Substitutions in a minibinder against a translational machinery protein

The target is a translational machinery protein from Alphaproteobacteria, possibly a single domain of it. The binder is a helical protein of 78 residues.

Target sequence: MSGHFHAVVWIDHHEARVFHFSASEADTIVVHPKDPVRHIHHKANSIGSGHASEDQEFLQNVTNALADAGAILVTGPANEKNVLVNHIAQHAPALKAKIQGVETLGHPTDGEVLALARKFFWEDHQEPPRVS

Starting binder: SEAKRLKLAIREIFEEAWRIFIYLNRKNPSPELFREFQREFAKYFKKINKMDDIEEIIREFLKALREFLRLMIKLLSQ

Predicted starting complex, target first:
């Protein structure tokens, strides 16, 4: 789908915003969990794990949106980013190896997510001091 | 700086190499070559970003291109 090597996701309990990006371009995919208030058809066999099935579907959809990336930064304000990482570790271990960082980030604009990700991959988080 | 401008140009070329490899891999899939390309890409990308000397950057970039082309040829030859 996207021809960009790098991706970043910002994820909380309500949405995930996935960006596939280069220094100058970005493609955005927004993933939402199902809205239980609006959904009037519920399968009887989604017992006890109905909410868990929706969470798993949400996490899998985010995983699929990241699947073509070669390097991934995961961000979010709270624990959902860690839940996503665990989901990826269990269901897409090859993709887990491409996660290069997990960063706490409060409710940012899209531009703020992209700026953080561009800085992370091009500038400082994994860069040792240079020796002349 | 000239090093920063050179790195920006290199990043665009890396993005094109990635797009070409993805296209080729969709036509003739190899999970092993795909993983190898991703590793080489990430390795050279990180290494070049840490460099400041123009001649070193160019030499490393040429090594990266040779590896990318080698892997593309391997994919086409399977």
């Amino acid at each position: 789908m996207s021809g960009h090597f790098h991706a970043v996701v910002w994820i909380d309990h309500h949405e995930a915003r996935v960006f596939h990006f280069s220094a100058s371009e970005a493609d955005t995919i927004v993933v939402h969990p199902k809205d239980p208030v609006r959904h009037i058809h519920h399968k009887a066999n989604s017992i006890g794990s109905g909410h868990a099935s929706e969470d798993q579907e949400f996490l899998q959809n985010v995983t699929n949106a990241l699947a073509d990336a070669g390097a991934i930064l995961v961000t979010g304000p709270a624990n959902e980013k860690n839940v996503l990482v665990n989901h990826i570790a269990q269901h897409a271990p090859a993709l887990k190896a491409k996660i290069q960082g997990v960063e706490t980030l409060g409710h940012p604009t899209d531009g703020e997510v992209l700026a953080l990700a561009r800085k992370f991959f091009w500038e400082d988080h994994q860069e040792p001091p240079r020796v002349s | 700086s000239e090093a920063k401008r050179l790195k920006l140009a290199i990043r665009e070329i890396f993005e094109e190499a990635w797009r070409i490899f993805i296209y080729l891999n969709r036509k003739n899939p190899s999970p092993e070559l795909f993983r190898e390309f991703q590793r080489e890409f990430a390795k050279y990308f990180k290494k070049i970003n840490k460099m400041d000397d123009i001649e070193e950057i160019i030499r490393e970039f040429l090594k990266a291109l040779r590896e990318f082309l080698r892997l593309m040829i391997k994919l086409l030859s399977q």

The target's site includes a stretch from G3 to H6, a loop at S22 and A23, a segment from D68 to A71, and nearby K98, Q100 and W122. Binder helix 1 initially meets it with R11, E15, W18 and R19, and helix 2 with Q38, F41, F45, N49 and K50. All structures and binding outcomes here are computed, and none is measured. Substitutions are always in the binder, and the starting design is the first running best.

1. Q: Does predicted binding rise after E15->D, Q38->R and A42->M? A: Yes, it rises, and this mutant becomes the running best. The shorter D15 keeps a hydrogen bond to target H4 and adds one to the backbone of F5. R38 trades hydrogen bonds with target A69 and K98 for one to the G70 backbone, and now lies against F5. M42 reaches target F5 and A71, where alanine only grazed F5. Fuller coverage of that ring plausibly helps, but the pose also shifts, and no single substitution can take the credit.

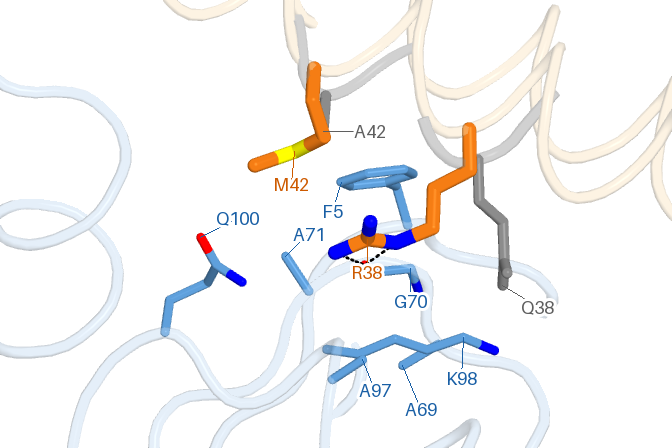
Q38->R and A42->M near target F5, G70, A71 and K98, with old side chains gray, new ones orange and target residues blue. Only one of the repeated predictions is pictured each time, with dashes for its possible hydrogen bonds; some don't hold up in repeat predictions, and the text doesn't count them.

2. Q: Imagine a mutant that differs from the running best only by W18->H. How does its predicted affinity compare? A: It is lower. In helix 1, tryptophan covers target H4, F5 and G70. Histidine keeps only F5 of these, and the surface lost with the smaller ring probably outweighs its new hydrogen bond to the target's G3 backbone.

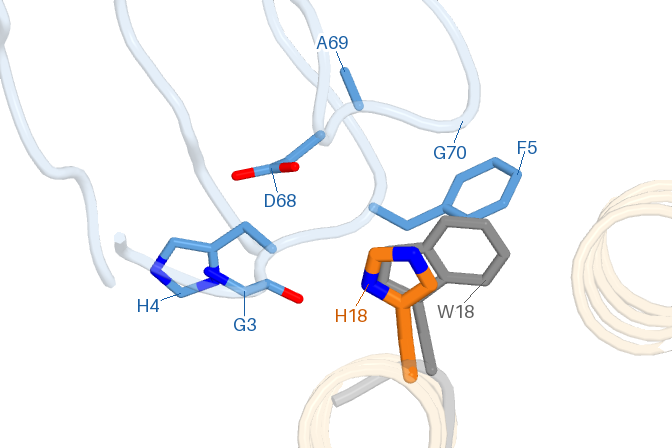
W18->H beside target G3, H4, F5 and G70.

3. Q: If the running best acquires E12->K and D52->S, which way does predicted binding move? A: Sharply downward. E12 in helix 1 hydrogen-bonds to the target's A23 and S24, whereas lysine merely brushes S24. Binder D15 also loses its bond to the target's F5 backbone. Loop position 52 has no lasting target contact either way, so the charge reversal is the likelier cause, though it is not tested alone.

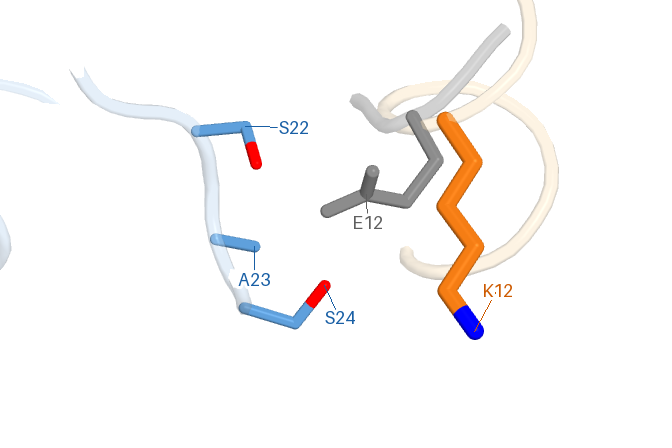
E12->K beside target S22, A23 and S24.

4. Q: Does I22->Q leave predicted binding unchanged? A: No, it goes up, and Q22 joins the running best. Isoleucine at this helix 1 position makes no steady contact, while glutamine's amide hydrogen-bonds to the backbone of target D68. That bond probably explains the gain, even though binder R11 loses one to target W122.

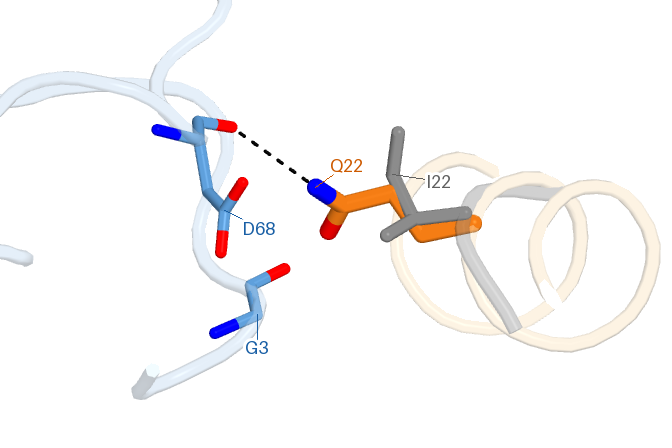
I22->Q near target G3 and D68.

5. Q: If we make R38->Y and F41->Y, do we lose predicted affinity? A: Yes, a great deal, and the mutant has no reliable placement on the target. Both original side chains rest on target F5, and R38 also bonds to the G70 backbone. Two tyrosines may fit this patch poorly, but their effects cannot be separated here.

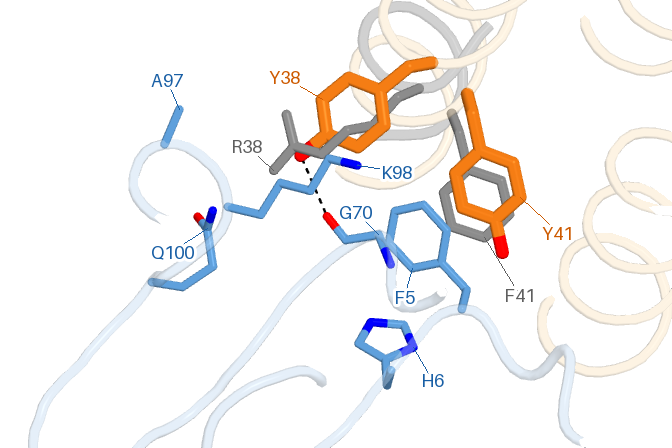
R38->Y and F41->Y near target F5, H6, G70 and K98.

6. Q: Does predicted binding rise after W18->Y, M42->Y and K46->H? A: No, it falls steeply. Y18 still lies on target H4 and F5 and bonds to the D68 backbone, Y42 adds a hydrogen bond to target Q100, and H46 gives up a marginal contact there. However, binder E12, D15 and Q22 each lose a bond to the target's backbone, and like charges meet: binder D15 with target E25, and binder R38 with target K98. The new rings may fit at their neighbours' expense.

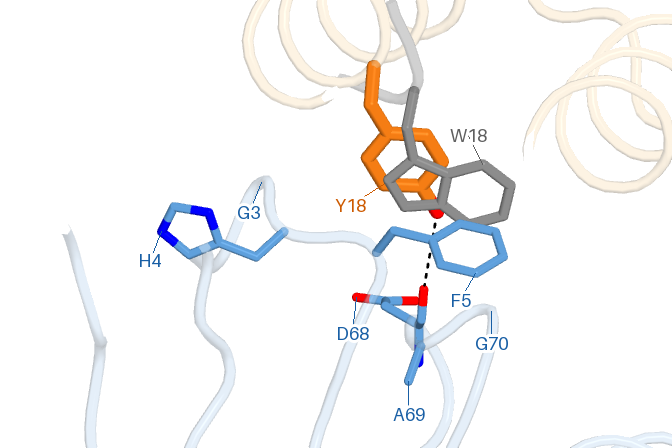
W18->Y beside target G3, H4, F5 and D68.

7. Q: Suppose a mutant carries E12->W, R19->L and F41->N. How does its predicted affinity compare with the running best? A: It is far lower, with no trustworthy pose. The substitutions remove the glutamate that bonds to target A23 and S24, an arginine that skims target S2 to H4, and the ring against target F5. Small, polar asparagine seems a poor replacement for that ring, but any of the three could contribute.

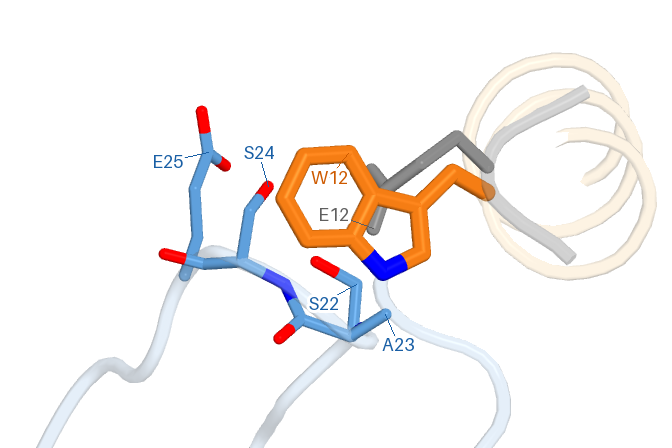
E12->W near target S22 to E25, with the mutant laid onto the earlier design's pose.

8. Q: With E12->R, R38->N and M42->Q, which way does predicted binding move? A: Far downward, and no dependable complex emerges. Position 12 reverses charge, position 38 shortens, and position 42 turns polar where methionine lay against target F5, A71 and Q100. Weaker packing around F5 is a plausible but unproven cause.

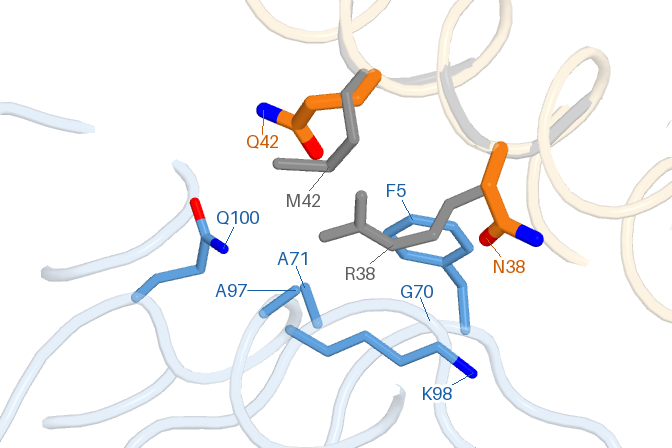
R38->N and M42->Q near target F5, G70, A71 and K98, with the mutant laid onto the earlier design's pose.

9. Q: Does F41->Y alone leave predicted binding unchanged? A: No, it goes down. Either ring sits against target F5, and binder R11 even regains its bond to target W122, so the contacts do not explain the loss. The added hydroxyl may be costly to bury without a partner.

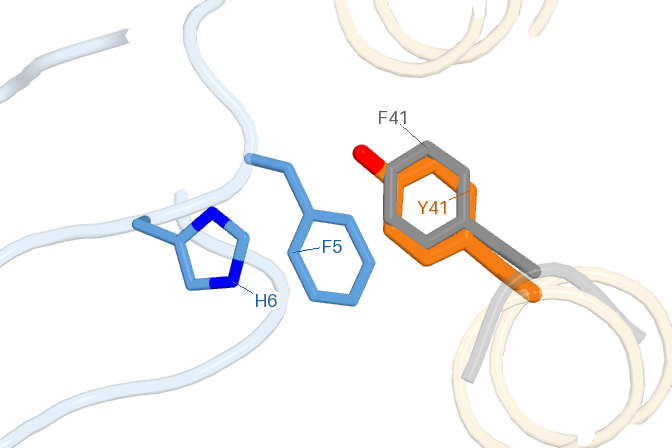
F41->Y beside target F5 and H6.

10. Q: If we make R38->Q, do we lose predicted affinity? A: Yes, it falls heavily. Restoring the starting glutamine keeps contact with target K98 but gives up F5, G70 and the backbone hydrogen bond. New contacts from binder F45 to target F121 and binder K46 to target Q100 do not compensate. Arginine's long chain, tipped with hydrogen-bond donors, seems to suit this spot in the current design.

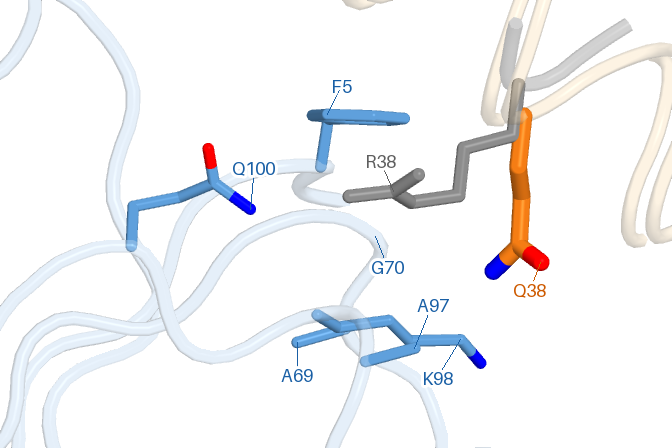
R38->Q near target F5, G70 and K98.

11. Q: Does predicted binding rise after L8->Y, R11->N and F45->M? A: No, it falls. In helix 1, Y8 settles against target A23, and N11 bonds to that residue's backbone while still touching W122. In helix 2, M45 keeps target W122 but loses H6. Giving up a ring that spans both may outweigh the gains, though this is not isolated.

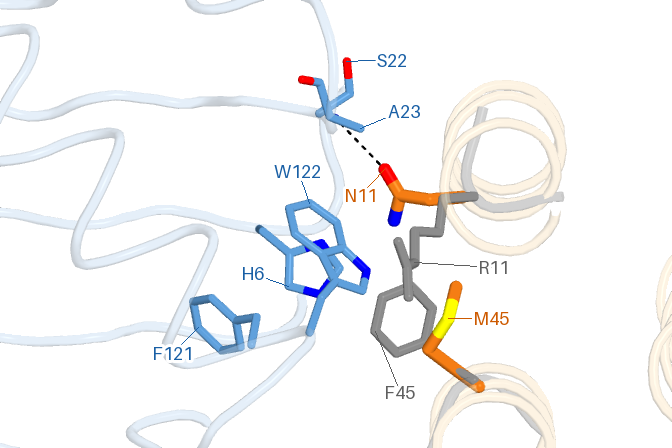
R11->N and F45->M near target H6, A23 and W122.

12. Q: Imagine the running best with R19->F, R38->Q and F45->W. How does its predicted affinity compare? A: It is much lower, and the binding position is uncertain. R38->Q is already costly alone, so this says little about phenylalanine near target G3 or a larger ring against target H6 and W122.

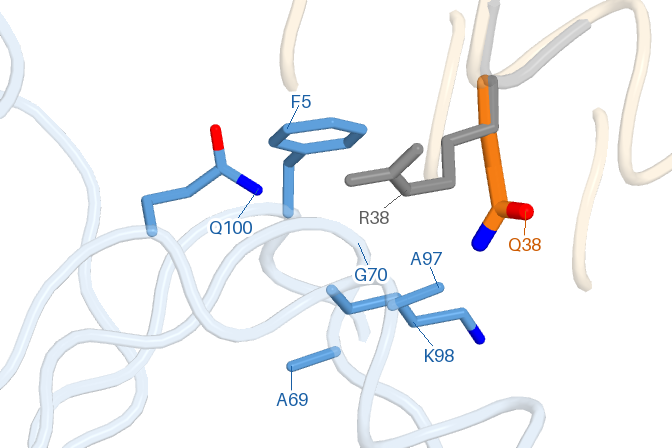
R38->Q near target F5, G70 and K98, with the mutant laid onto the earlier design's pose.

13. Q: If the running best acquires R19->K, F45->L and N49->K, where does predicted binding go? A: Steeply down, without a credible pose. R19->K is a conservative change at a marginal contact, while F45 and N49 both rest on target W122. Removing the ring and adding a charge beside it may undo that patch.

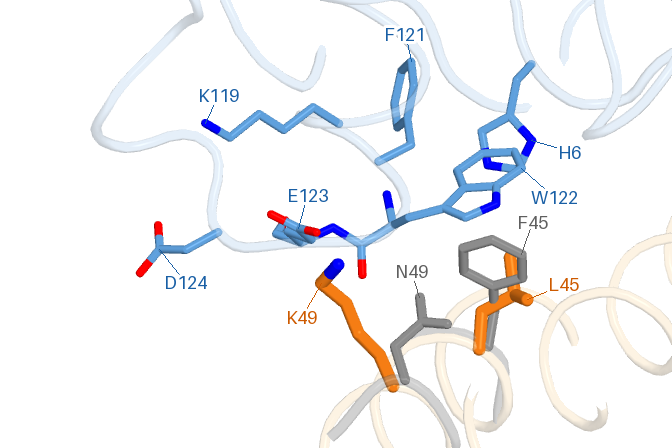
F45->L and N49->K near target H6, F121 and W122, with the mutant laid onto the earlier design's pose.

14. Q: Do F41->Y and K46->R leave predicted binding unchanged? A: No, it drops a long way. Y41 stays against target F5, and R46 hydrogen-bonds to target Q100, which lysine hardly reached. The loss exceeds that of F41->Y alone, suggesting that arginine adds a cost here, although its contacts do not show why.

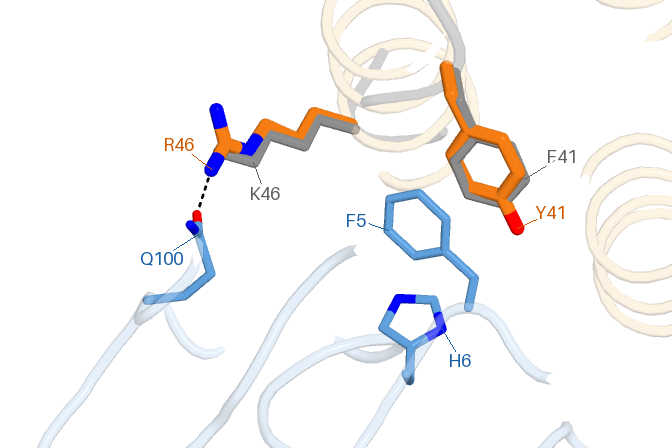
F41->Y and K46->R near target F5, H6 and Q100.

15. Q: If we make R11->F and R19->E, do we lose predicted affinity? A: No, we gain it, and both pass into the running best. F11 only grazes target W122, less than arginine did, while E19 now lies against target G3. Binder W18 gains contact with target A69 and a hydrogen bond to the D68 backbone, so a better-seated tryptophan may be the benefit. Binder E12 loses its bonds to target A23 and S24, which are evidently dispensable here. Neither substitution is tested alone.

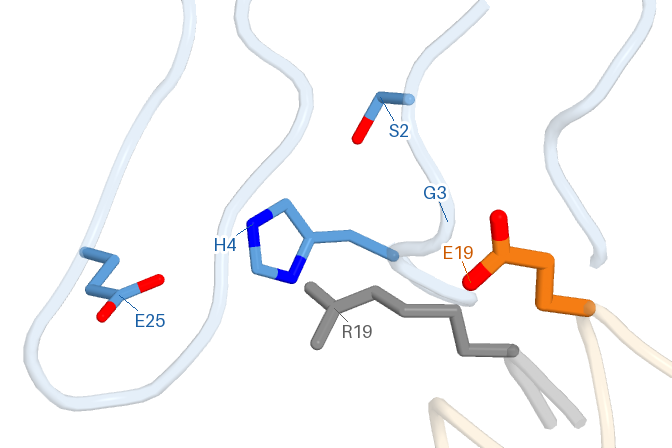
R19->E near target S2, G3, H4 and E25.

16. Q: Does predicted binding rise after I58->V? A: No, it stays about flat, and I58 is retained. Neither side chain at this helix 3 position makes steady contact with the target, so trimming one carbon probably goes unfelt at the interface.

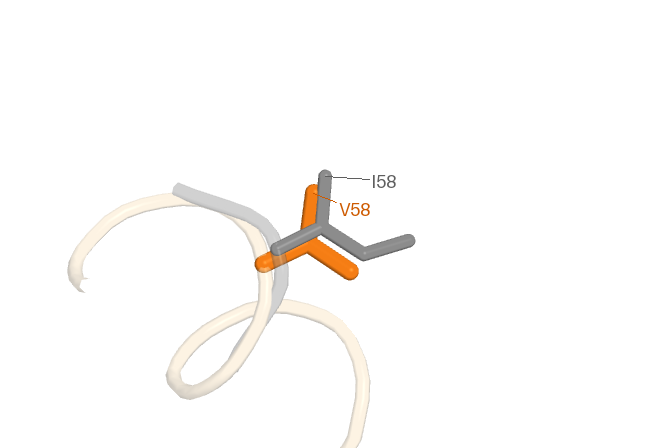
I58->V, with no target residue close enough to be drawn.

17. Q: Imagine F41->Y in the running best that now carries F11 and E19. How does predicted affinity compare? A: It is lower. Tyrosine again keeps the contact with target F5, leaving the loss unexplained by contacts. The same result in two backgrounds suggests that this spot disfavors the hydroxyl.

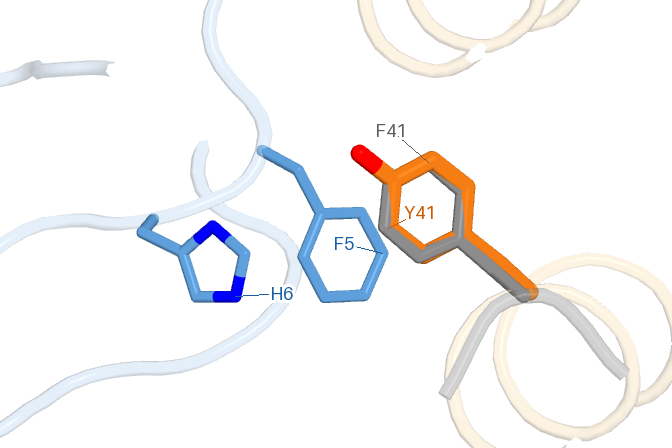
F41->Y next to target F5 and H6.

The best design overall is mutant 15, which carries R11->F, E15->D, R19->E, I22->Q, Q38->R and A42->M. It is predicted to bind far better than the start, with a confidently modelled interface.

Final binder: SEAKRLKLAIFEIFDEAWEIFQYLNRKNPSPELFREFRREFMKYFKKINKMDDIEEIIREFLKALREFLRLMIKLLSQ

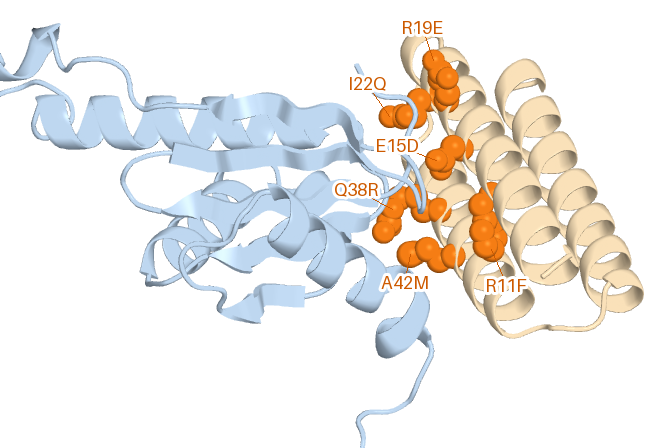
The whole final complex, with the target pale blue, the binder pale orange and side chains that differ from the start as orange spheres.

The predictions favor a binder that surrounds target F5 with W18, R38, F41 and M42. Single substitutions support a large ring at 18, a long hydrogen-bond donor at 38 reaching the target's G70 backbone, and a ring without a hydroxyl at 41. Flexible, nonpolar methionine at 42 has support only in combination.

Around this core, the predictions favor hydrogen bonds to the target's backbone: binder Q22 and W18 to D68, and binder D15 to F5. A second patch sets binder F45 against target H6 and W122, with N49 bonding to the W122 backbone, though these positions are only varied alongside others. Binder F11 and E19 are favored as a pair.

The predictions argue against histidine at binder position 18, glutamine at 38 and tyrosine at 41, and less directly against a positive charge at 12, arginine at 46 or replacing F45. They also discourage adding a hydrogen bond at the expense of packing around target F5.